# Side-chain substitutions in a nanobody designed against cyanophage Pam3 gp18

This site on the cyanophage baseplate Pam3 plug gp18 domain-containing protein poses a mixed chemical problem. Its strands expose aromatic and aliphatic side chains, while the neighbouring loops carry several acidic groups. A binder has to cover the nonpolar surface without leaving nearby charges cut off from water or a partner.

Target sequence, possibly one domain of the protein: MDYEIPLNFGNQKFNIKLGTTQYKLQLIYRAEQWYLDIFDNAENPLIAGLPMLVGDNLLVQHQHIIKGALYVLNTNEDESQTFSDLSTRIKLFWSDT

Starting nanobody (VHH): QLQLVESGGGLVQAGGSMRLSCAASGSIAGDYVGWHRQAPGKQRELVAAIVRSFTNYDDSVKGRFTISRDNTKNTVYLQMNSLKVEDTAVYYCARRAEPYSLEPYWGQGTQVTVSS

Computed backbone of the complex, before any changes:
Amino acid sequence: MDYEIPLNFGNQKFNIKLGTTQYKLQLIYRAEQWYLDIFDNAENPLIAGLPMLVGDNLLVQHQHIIKGALYVLNTNEDESQTFSDLSTRIKLFWSDT
Amino acid sequence: QLQLVESGGGLVQAGGSMRLSCAASGSIAGDYVGWHRQAPGKQRELVAAIVRSFTNYDDSVKGRFTISRDNTKNTVYLQMNSLKVEDTAVYYCARRAEPYSLEPYWGQGTQVTVSS
């Protein structure tokens, strides 16, 4: 299944089903960059501090924890990130195929 | 050395359509590829990006431009509809294979000129 993970304005934490598994995702802006934290459904931390950078799968080195892929698209020319870019210029996508 | 070659540019009247191609010398299946443009005297801007089948667009081109990929031809396309004079620029494609790493690979560019 491939789909966009809907994001809102600002720092956030929410529940989402990725593949067949429920997770909690947290998006935090700090040091001029967006970071993603992933928790299991019981709020145990699984992966912390993933920079929301464009390129290949963010989870490439975390397959032993989460099977699947997360991709970022950023329409800023220099790939810069501002607080207001989340959900607009910066989007997050899930794929498990 | 991966090479990228843009093609498909030229002269088109406002309201017209044009399709740009970004052909790679090797596999770019799934890779992050962006289409950028630079008009004379202006800063370069990203207009569309694709990773796997996921796409995102700058607000100035949403609903008019479509980025797509054909992995069997190692090619990424930019379909440009409802062209405006302000879309006149040199269009470049750029590829990035991994987050946190190397500078993008750039093509040479292809000129798009939209006349009124």
């Amino acid at each position: 299944m491939d789909y966009e993970i809907p994001l809102n304005f600002g720092n956030q934490k929410f529940n989402i089903k990725l593949g067949t598994t429920q997770y909690k995702l947290q998006l935090i802006y700090r040091a001029e960059q967006w970071y993603l934290d992933i928790f299991d459904n019981a709020e145990n931390p699984l992966i912390a501090g993933l920079p929301m950078l464009v390129g290949d799968n963010l989870l490439v080195q975390h397959q032993h924890i989460i099977k699947g892929a997360l991709y970022v698209l950023n329409t800023n020319e220099d790939e810069s990130q501002t607080f207001s870019d989340l959900s607009t210029r910066i989007k997050l996508f899930w794929s498990d195929t | 050395q991966l090479q990228l070659v843009e093609s498909g540019g030229g002269l088109v009247q406002a309201g017209g359509s044009m399709r740009l191609s970004c052909a790679a010398s090797g596999s770019i299946a799934g890779d992050y590829v962006g289409w950028h443009r630079q008009a004379p005297g202006k800063q370069r801007e990203l207009v569309a990006a694709i990773v796997r089948s996921f796409t995102n667009y700058d607000d100035s081109v949403k609903g008019r431009f479509t980025i797509s990929r054909d992995n069997t031809k190692n090619t990424v396309y930019l379909q440009m509809n409802s062209l405006k004079v302000e879309d006149t620029a040199v269009y470049y494609c750029a590829r990035r294979a991994e987050p946190y790493s190397l500078e993008p690979y750039w093509g040479q560019g292809t000129q798009v000129t939209v006349s009124s």

Numbering is sequential along each chain and follows no antibody scheme. All structures and effects on binding are computed from a model of the interface, not measured.

Initially, the binder's CDR2 loop lies against the target's strands, with Phe54 contacting target Asp2, Tyr3, Tyr71, Phe93 and Ser95. Framework residues His36, Arg44 and Leu46 engage target Glu77. Each variant is compared with the parent sequence, meaning the best design up to that point, and all mutations are in the binder.

## Val51Trp+Asn56Gln+Tyr100Ser

Val51Trp+Asn56Gln+Tyr100Ser is far less likely to bind, by the model. In the parent sequence, CDR2 Val51 and Asn56 both contact target Leu73, and CDR3 Tyr100 rests on target Pro51 and Leu53. The variant cannot be placed reliably. Crowding by tryptophan is plausible, but no mutation is isolated.

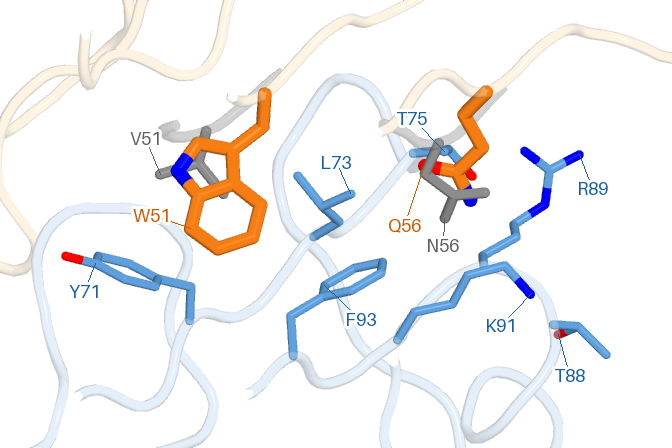
Asn56Gln and Val51Trp near target Tyr71, Leu73 and Lys91, with old side chains gray, new ones orange and target residues blue. Only one of the repeated predictions is pictured each time, with dashes for its possible hydrogen bonds; the discussion ignores those that don't recur across predictions.

## Tyr32Leu+Val51Ile

Predicted affinity is higher with Tyr32Leu+Val51Ile, and both mutations are carried forward. In CDR1, Leu32 keeps only the contact with target Val54, giving up Gly55, Leu73 and a hydrogen bond to the Asn74 backbone. Ile51 retains target Tyr71 and Leu73 and adds Gly55, so its extra carbon may improve nonpolar packing. Binder Asn56 also gains a hydrogen bond to the backbone of target Thr88.

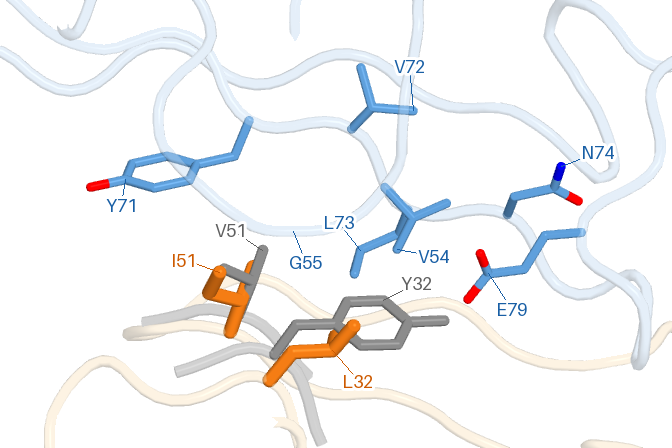
Tyr32Leu and Val51Ile beside target Val54, Gly55, Tyr71 and Leu73.

## Ala29Ser+Tyr100Gly

Ala29Ser+Tyr100Gly is predicted to be harmless, but offers no gain and is not kept. In this parent sequence, neither CDR1 Ala29 nor CDR3 Tyr100 touches the target consistently, and the same holds for their replacements.

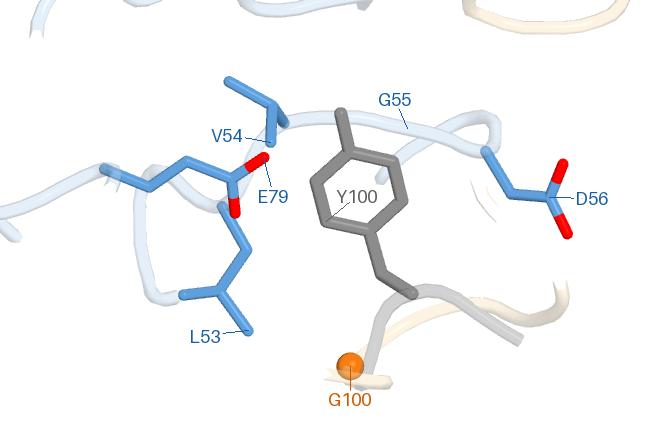
Tyr100Gly with target Leu53, Val54, Gly55 and Asp56.

## Ala49Ile+Ile51Tyr+Thr55Val+Asn56Tyr

The CDR2 variant Ala49Ile+Ile51Tyr+Thr55Val+Asn56Tyr is expected to be a much weaker binder. All four original residues lie on or near target Leu73, and Asn56 hydrogen-bonds to the target backbone at Thr88 and Arg89. No dependable complex emerges, perhaps because three enlarged side chains compete for limited room.

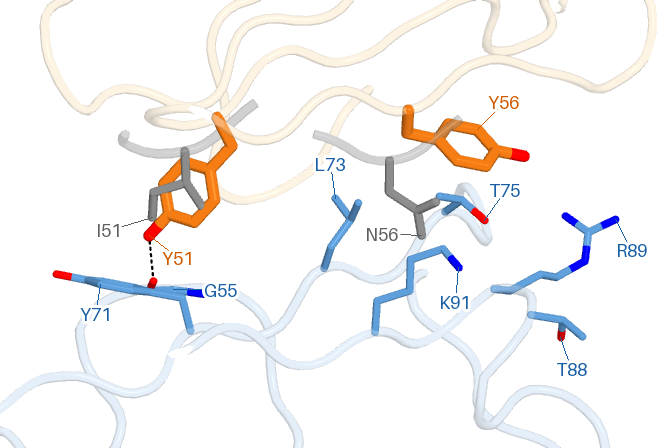
Asn56Tyr and Ile51Tyr near target Tyr71, Leu73, Thr88 and Arg89.

## Arg96Tyr+Tyr100Leu

Arg96Tyr+Tyr100Leu lowers predicted affinity sharply. CDR3 Arg96 forms a salt bridge with target Glu79, which the uncharged tyrosine only grazes. Position 100 stays out of steady contact, while binder Asn56 trades its bond to the target's Thr88 backbone for one to Leu73. Loss of the charge pair is a likely contributor.

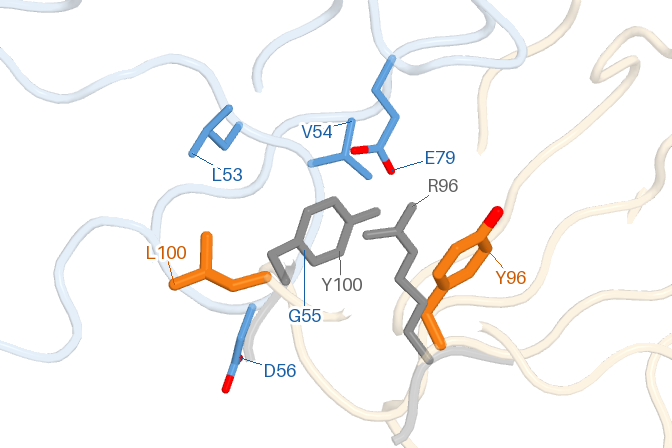
Tyr100Leu and Arg96Tyr with target Val54, Asp56 and Glu79.

## Phe54His+Tyr100Leu

Phe54His+Tyr100Leu is predicted to be very harmful. His54 still meets target Asp2, Tyr71 and Phe93 and hydrogen-bonds to Ser95, but loses Tyr3. Leu100 again finds no lasting partner. A smaller, more polar ring may cover this aromatic patch poorly, although the leucine cannot be cleared of blame.

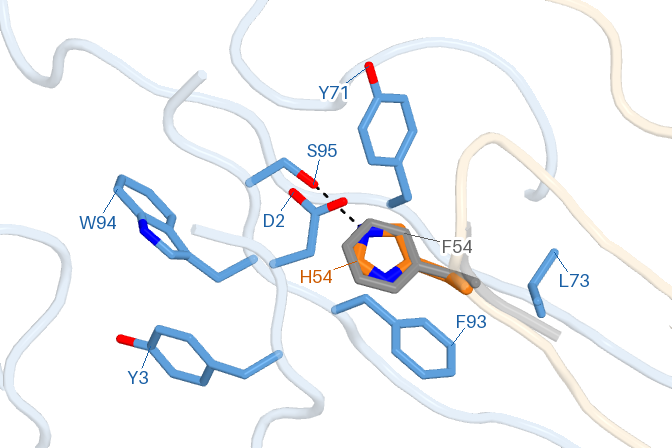
Phe54His among target Asp2, Tyr3, Tyr71, Phe93 and Ser95.

## Phe54Asp+Asn56Gln+Asp58Asn

By the model, Phe54Asp+Asn56Gln+Asp58Asn is much less likely to bind. Its placement is uncertain, so only the old contacts offer clues. The mutations put a carboxylate where a ring met the aromatic patch, lengthen a side chain that bonded to the target backbone, and remove the charge that paired Asp58 with target Arg89.

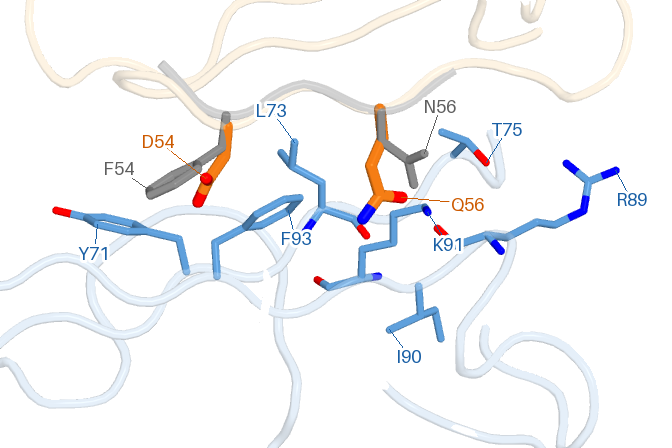
Asn56Gln and Phe54Asp overlaid on the parent pose, near target Tyr71, Leu73, Arg89 and Phe93.

## Asp31Tyr+Leu32Pro+Pro104Asn

Asp31Tyr+Leu32Pro+Pro104Asn is expected to be a stronger binder and becomes the parent sequence. Pro32 contacts target Gly55 as well as Val54, while binder Ile51 lets go of Gly55. Positions 31 and 104 make no steady contact before or after. Binder Tyr100 now lies along target Leu53 to Asp56 and hydrogen-bonds to the backbone of Asp56 and Asn57, suggesting an indirect effect on loop shape.

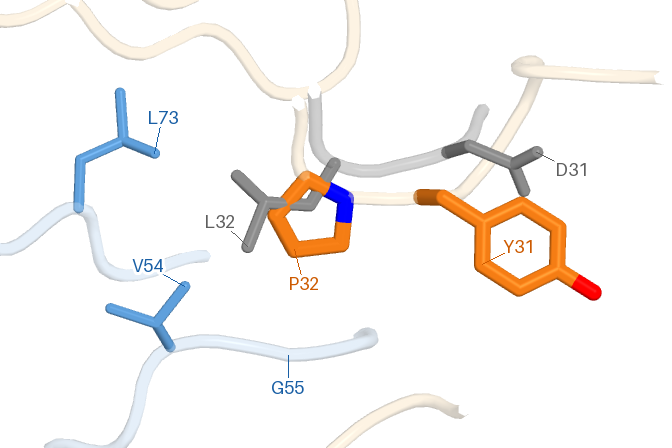
Leu32Pro and Asp31Tyr with target Val54, Gly55 and Leu73.

## Ile51Trp+Ser53Asn+Phe54Ile+Tyr100His

Predicted affinity is far lower for Ile51Trp+Ser53Asn+Phe54Ile+Tyr100His. Ile51 and Phe54 both pressed against target Tyr71, Ser53 grazed target Asp2, and Tyr100 lined the target's Leu53 to Asn57 loop. The model finds no convincing arrangement, possibly because so much packing changes at once.

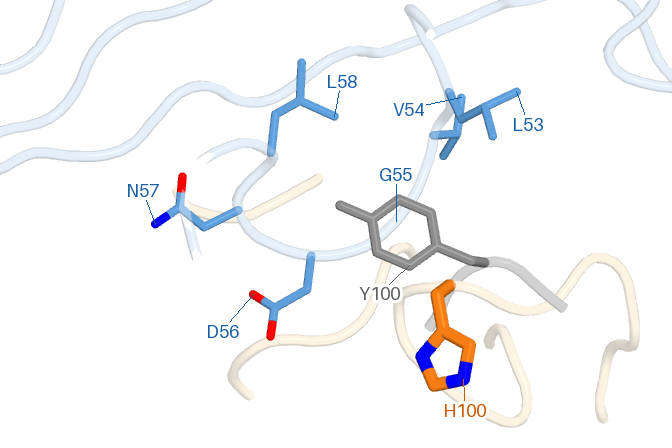
Tyr100His overlaid on the parent pose, beside target Leu53 to Leu58.

## Gly30Arg+Phe54Glu+Tyr100Arg

Gly30Arg+Phe54Glu+Tyr100Arg is predicted to be severely harmful. The binder adopts a different pose, in which neither Arg30 nor Glu54 holds a contact and Arg100 moves to target Phe14 and the Pro6 backbone. Glutamate probably suits the aromatic patch poorly, since burying a charge near target Asp2 would be costly.

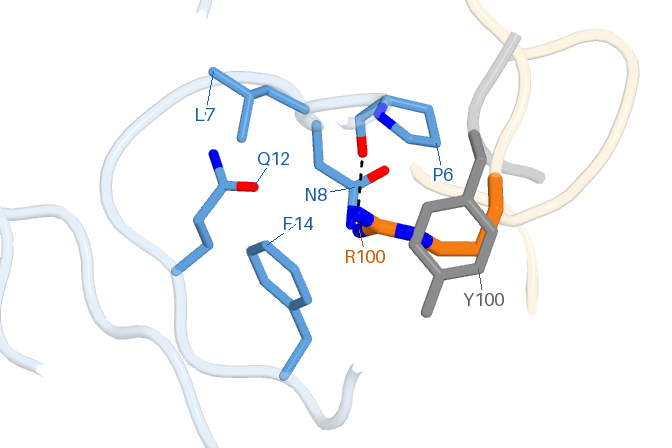
Tyr100Arg near target Pro6 and Phe14, with the parent binder overlaid on the variant's pose.

## Pro32Val+Tyr100Gly

Pro32Val+Tyr100Gly leaves predicted affinity about the same, so the parent sequence stands. Val32 adds target Leu73 to its Val54 and Gly55 contacts, whereas Gly100 loses the tyrosine's packing and hydrogen bonds and only brushes target Asp56. Either those interactions contribute little overall, or valine compensates.

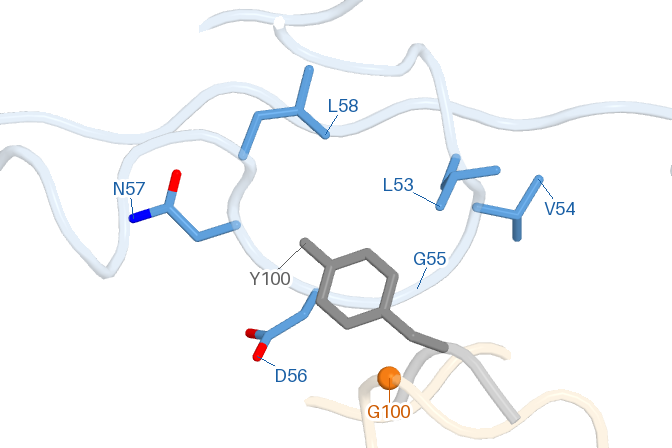
Tyr100Gly alongside target Leu53 to Leu58.

## Pro32His+Asp58Thr+Arg96Lys

Pro32His+Asp58Thr+Arg96Lys is predicted to be neutral and is not retained. His32 keeps target Val54 but not Gly55, and Thr58 gives up the salt bridge to target Arg89, which therefore seems dispensable here. Lys96 preserves the bridge to target Glu79, suggesting that either positive side chain can serve.

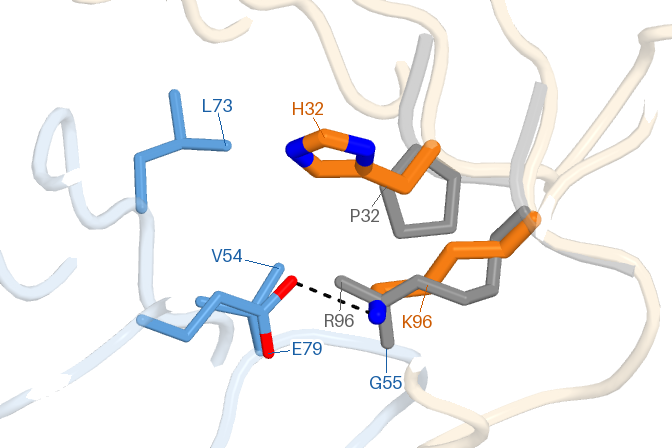
Arg96Lys and Pro32His near target Val54, Gly55 and Glu79.

## Arg52Thr+Phe54Val+Thr55Ile+Leu102Asn

The model rates Arg52Thr+Phe54Val+Thr55Ile+Leu102Asn far less likely to bind. Arg52 and Phe54 both engaged target Tyr71 and Ser95, while Thr55 and Leu102 made only marginal contact. No reliable pose is available, but shortening the two well-engaged side chains could leave the strands poorly covered.

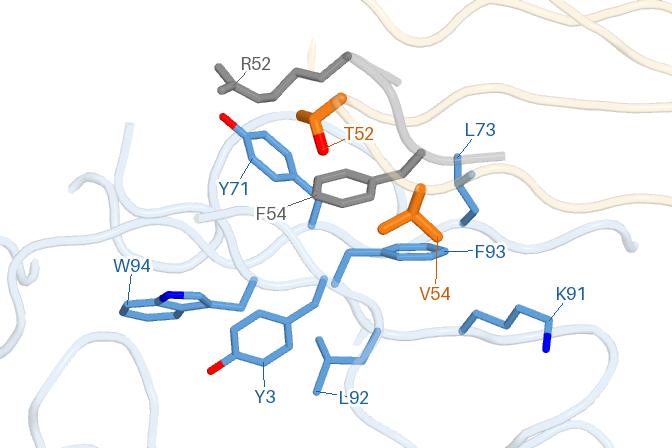
Phe54Val and Arg52Thr overlaid on the parent pose, near target Tyr3, Tyr71 and Phe93.

## Ala49Val+Ile51Asp+Phe54Met+Tyr100Arg

A much weaker binder is expected from Ala49Val+Ile51Asp+Phe54Met+Tyr100Arg. Val49 sits more closely on target Leu73, but Asp51 scarcely reaches target Tyr71 or Leu73. Met54 retains only target Asp2 and Phe93, and Arg100 only target Asp56. Reduced nonpolar packing around target Tyr71 may outweigh the valine's contact.

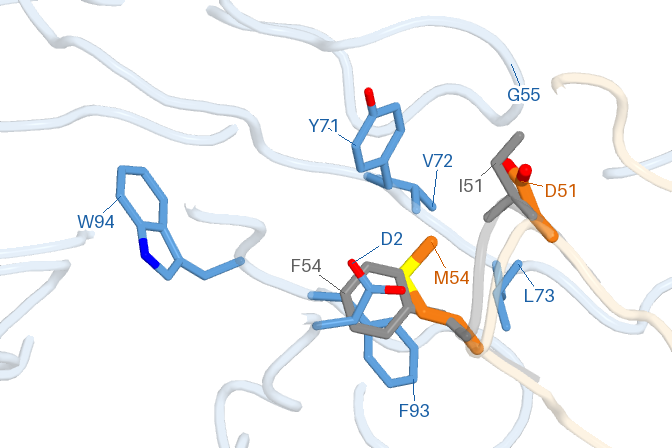
Phe54Met and Ile51Asp with target Asp2, Tyr71, Leu73 and Phe93.

## Phe54Trp+Tyr57Asn

With Phe54Trp+Tyr57Asn, predicted affinity is much lower. Trp54 stays on the aromatic patch but exchanges target Tyr3 for Trp94. CDR2 position 57 only skims target Thr75 with either residue. The larger ring may fit less well despite being aromatic.

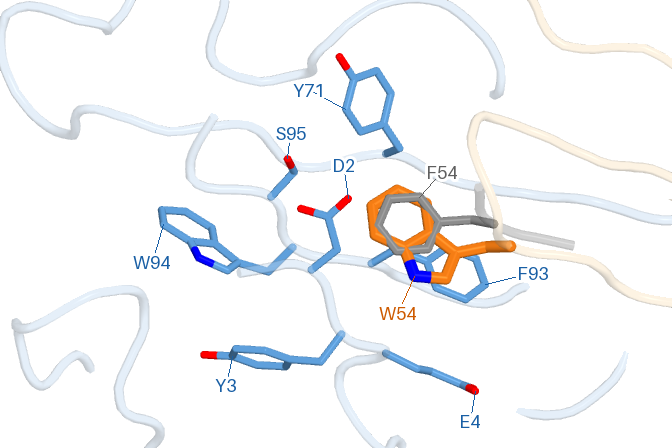
Phe54Trp among target Tyr3, Tyr71, Phe93 and Trp94.

## Arg52Tyr+Tyr57Asn

Arg52Tyr+Tyr57Asn is expected to bind about as well as the parent sequence, which is retained. Tyr52 keeps the contact with target Tyr71 but loses arginine's hydrogen bonds to target Ser95 and Thr97, so packing may suffice here. Tolerance of Tyr57Asn also points to Phe54Trp as the main liability in the preceding variant.

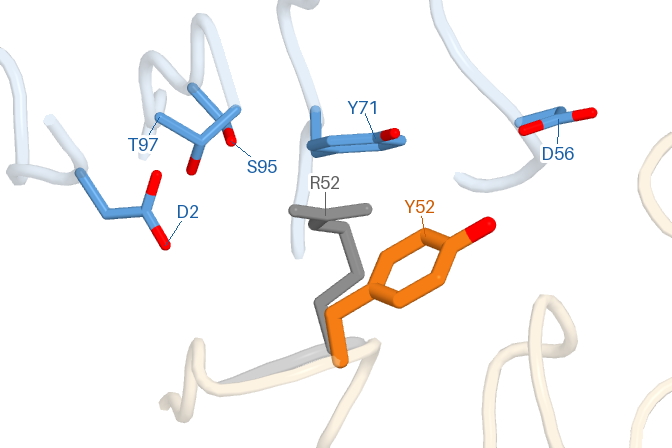
Arg52Tyr beside target Tyr71, Ser95 and Thr97.

## Gly30His+Arg52Tyr+Tyr57Gln+Tyr100His

Gly30His+Arg52Tyr+Tyr57Gln+Tyr100His is predicted to be strongly harmful. Tyr52 keeps target Tyr71, and His100 keeps target Gly55 and Asp56, but both positions lose their hydrogen bonds. Positions 30 and 57 still have little or no contact. Similar losses are tolerated separately in earlier variants, so the contacts do not readily explain this result.

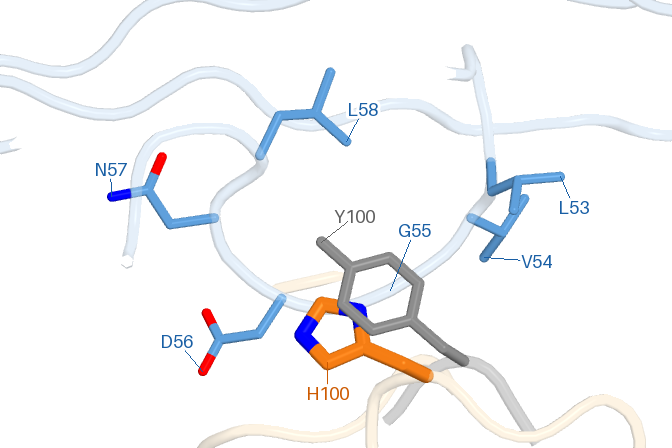
Tyr100His near target Val54, Gly55, Asp56 and Asn57.

## Pro32Phe+Asp58Asn

Pro32Phe+Asp58Asn makes binding far less likely, by the model. Phe32 keeps target Val54 and exchanges Gly55 for Leu73, while Asn58 loses the salt bridge to target Arg89. The Asp58Thr variant tolerates that loss, so the bulky phenyl ring or asparagine itself may be responsible.

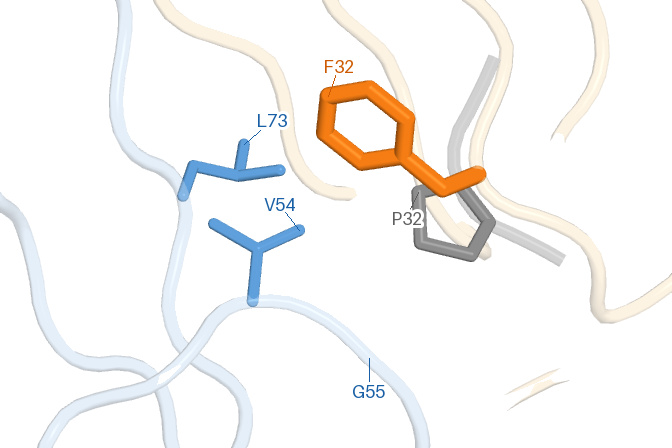
Pro32Phe with target Val54, Gly55 and Leu73.

## Pro32Leu+Ala97Gln+Tyr100Gly+Leu102Arg

Predicted affinity is higher for Pro32Leu+Ala97Gln+Tyr100Gly+Leu102Arg, and all four mutations are kept. Where Leu102 hardly reached target Glu79, CDR3 Arg102 forms a salt bridge with it and hydrogen-bonds to the backbone of target Asp78. Leu32 maintains target Val54 and Gly55, and binder Ile51 regains target Gly55. Gln97 has no steady contact, and Gly100 only brushes target Asp56. A second positive charge at the acidic loop is a plausible source of the gain, though it is not tested alone.

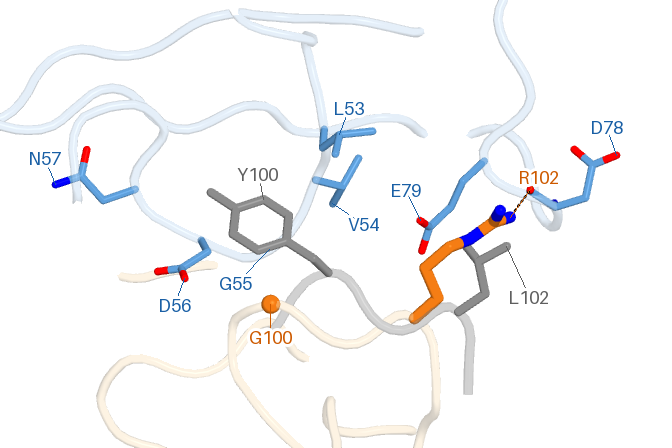
Tyr100Gly and Leu102Arg near target Asp56, Asp78 and Glu79.

## The resulting design

The best design overall carries Asp31Tyr+Tyr32Leu+Val51Ile+Ala97Gln+Tyr100Gly+Leu102Arg+Pro104Asn. Its predicted affinity is far higher than that of the starting nanobody, and its interface is modelled with confidence.

Final sequence: QLQLVESGGGLVQAGGSMRLSCAASGSIAGYLVGWHRQAPGKQRELVAAIIRSFTNYDDSVKGRFTISRDNTKNTVYLQMNSLKVEDTAVYYCARRQEPGSRENYWGQGTQVTVSS

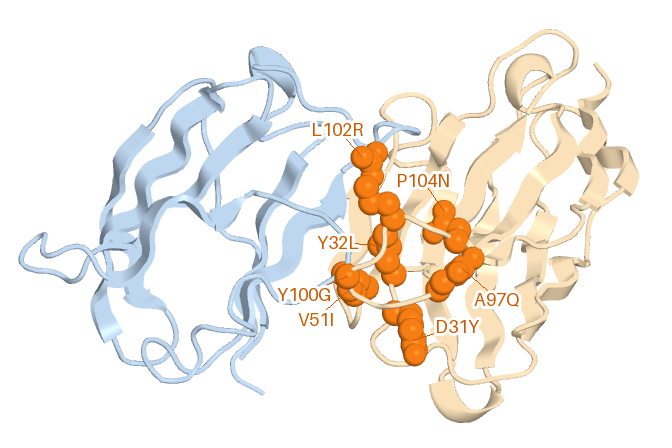
The whole final complex, with the target pale blue, the binder pale orange and side chains that differ from the start as orange spheres.

## What the target asks of a binder

The predictions favor a closely fitted nonpolar centre in CDR2, with Phe54 on target Tyr3, Tyr71 and Phe93, and a medium-sized aliphatic residue such as Ile51 on target Tyr71 and Leu73. Beside them, binder Asn56 bonds to the target backbone. Every variant that replaces Phe54 or Asn56, or puts an aromatic or acidic residue at position 51, is predicted to bind much more weakly, although each also carries other mutations.

At the target's acidic loop, the predictions favor positive side chains: arginine or lysine at binder position 96 and arginine at 102, both facing target Glu79. Binder His36, Arg44 and Leu46 hold target Glu77, but their importance is untested.

The binder's periphery appears more permissive. Position 32 accepts leucine, proline, valine or histidine against target Val54, with phenylalanine suspect. Position 52 accepts arginine or tyrosine, 58 accepts threonine, and 100 can be reduced to glycine. The changes to avoid, by the model, are crowding or charging the nonpolar centre and removing the positive charge opposite target Glu79.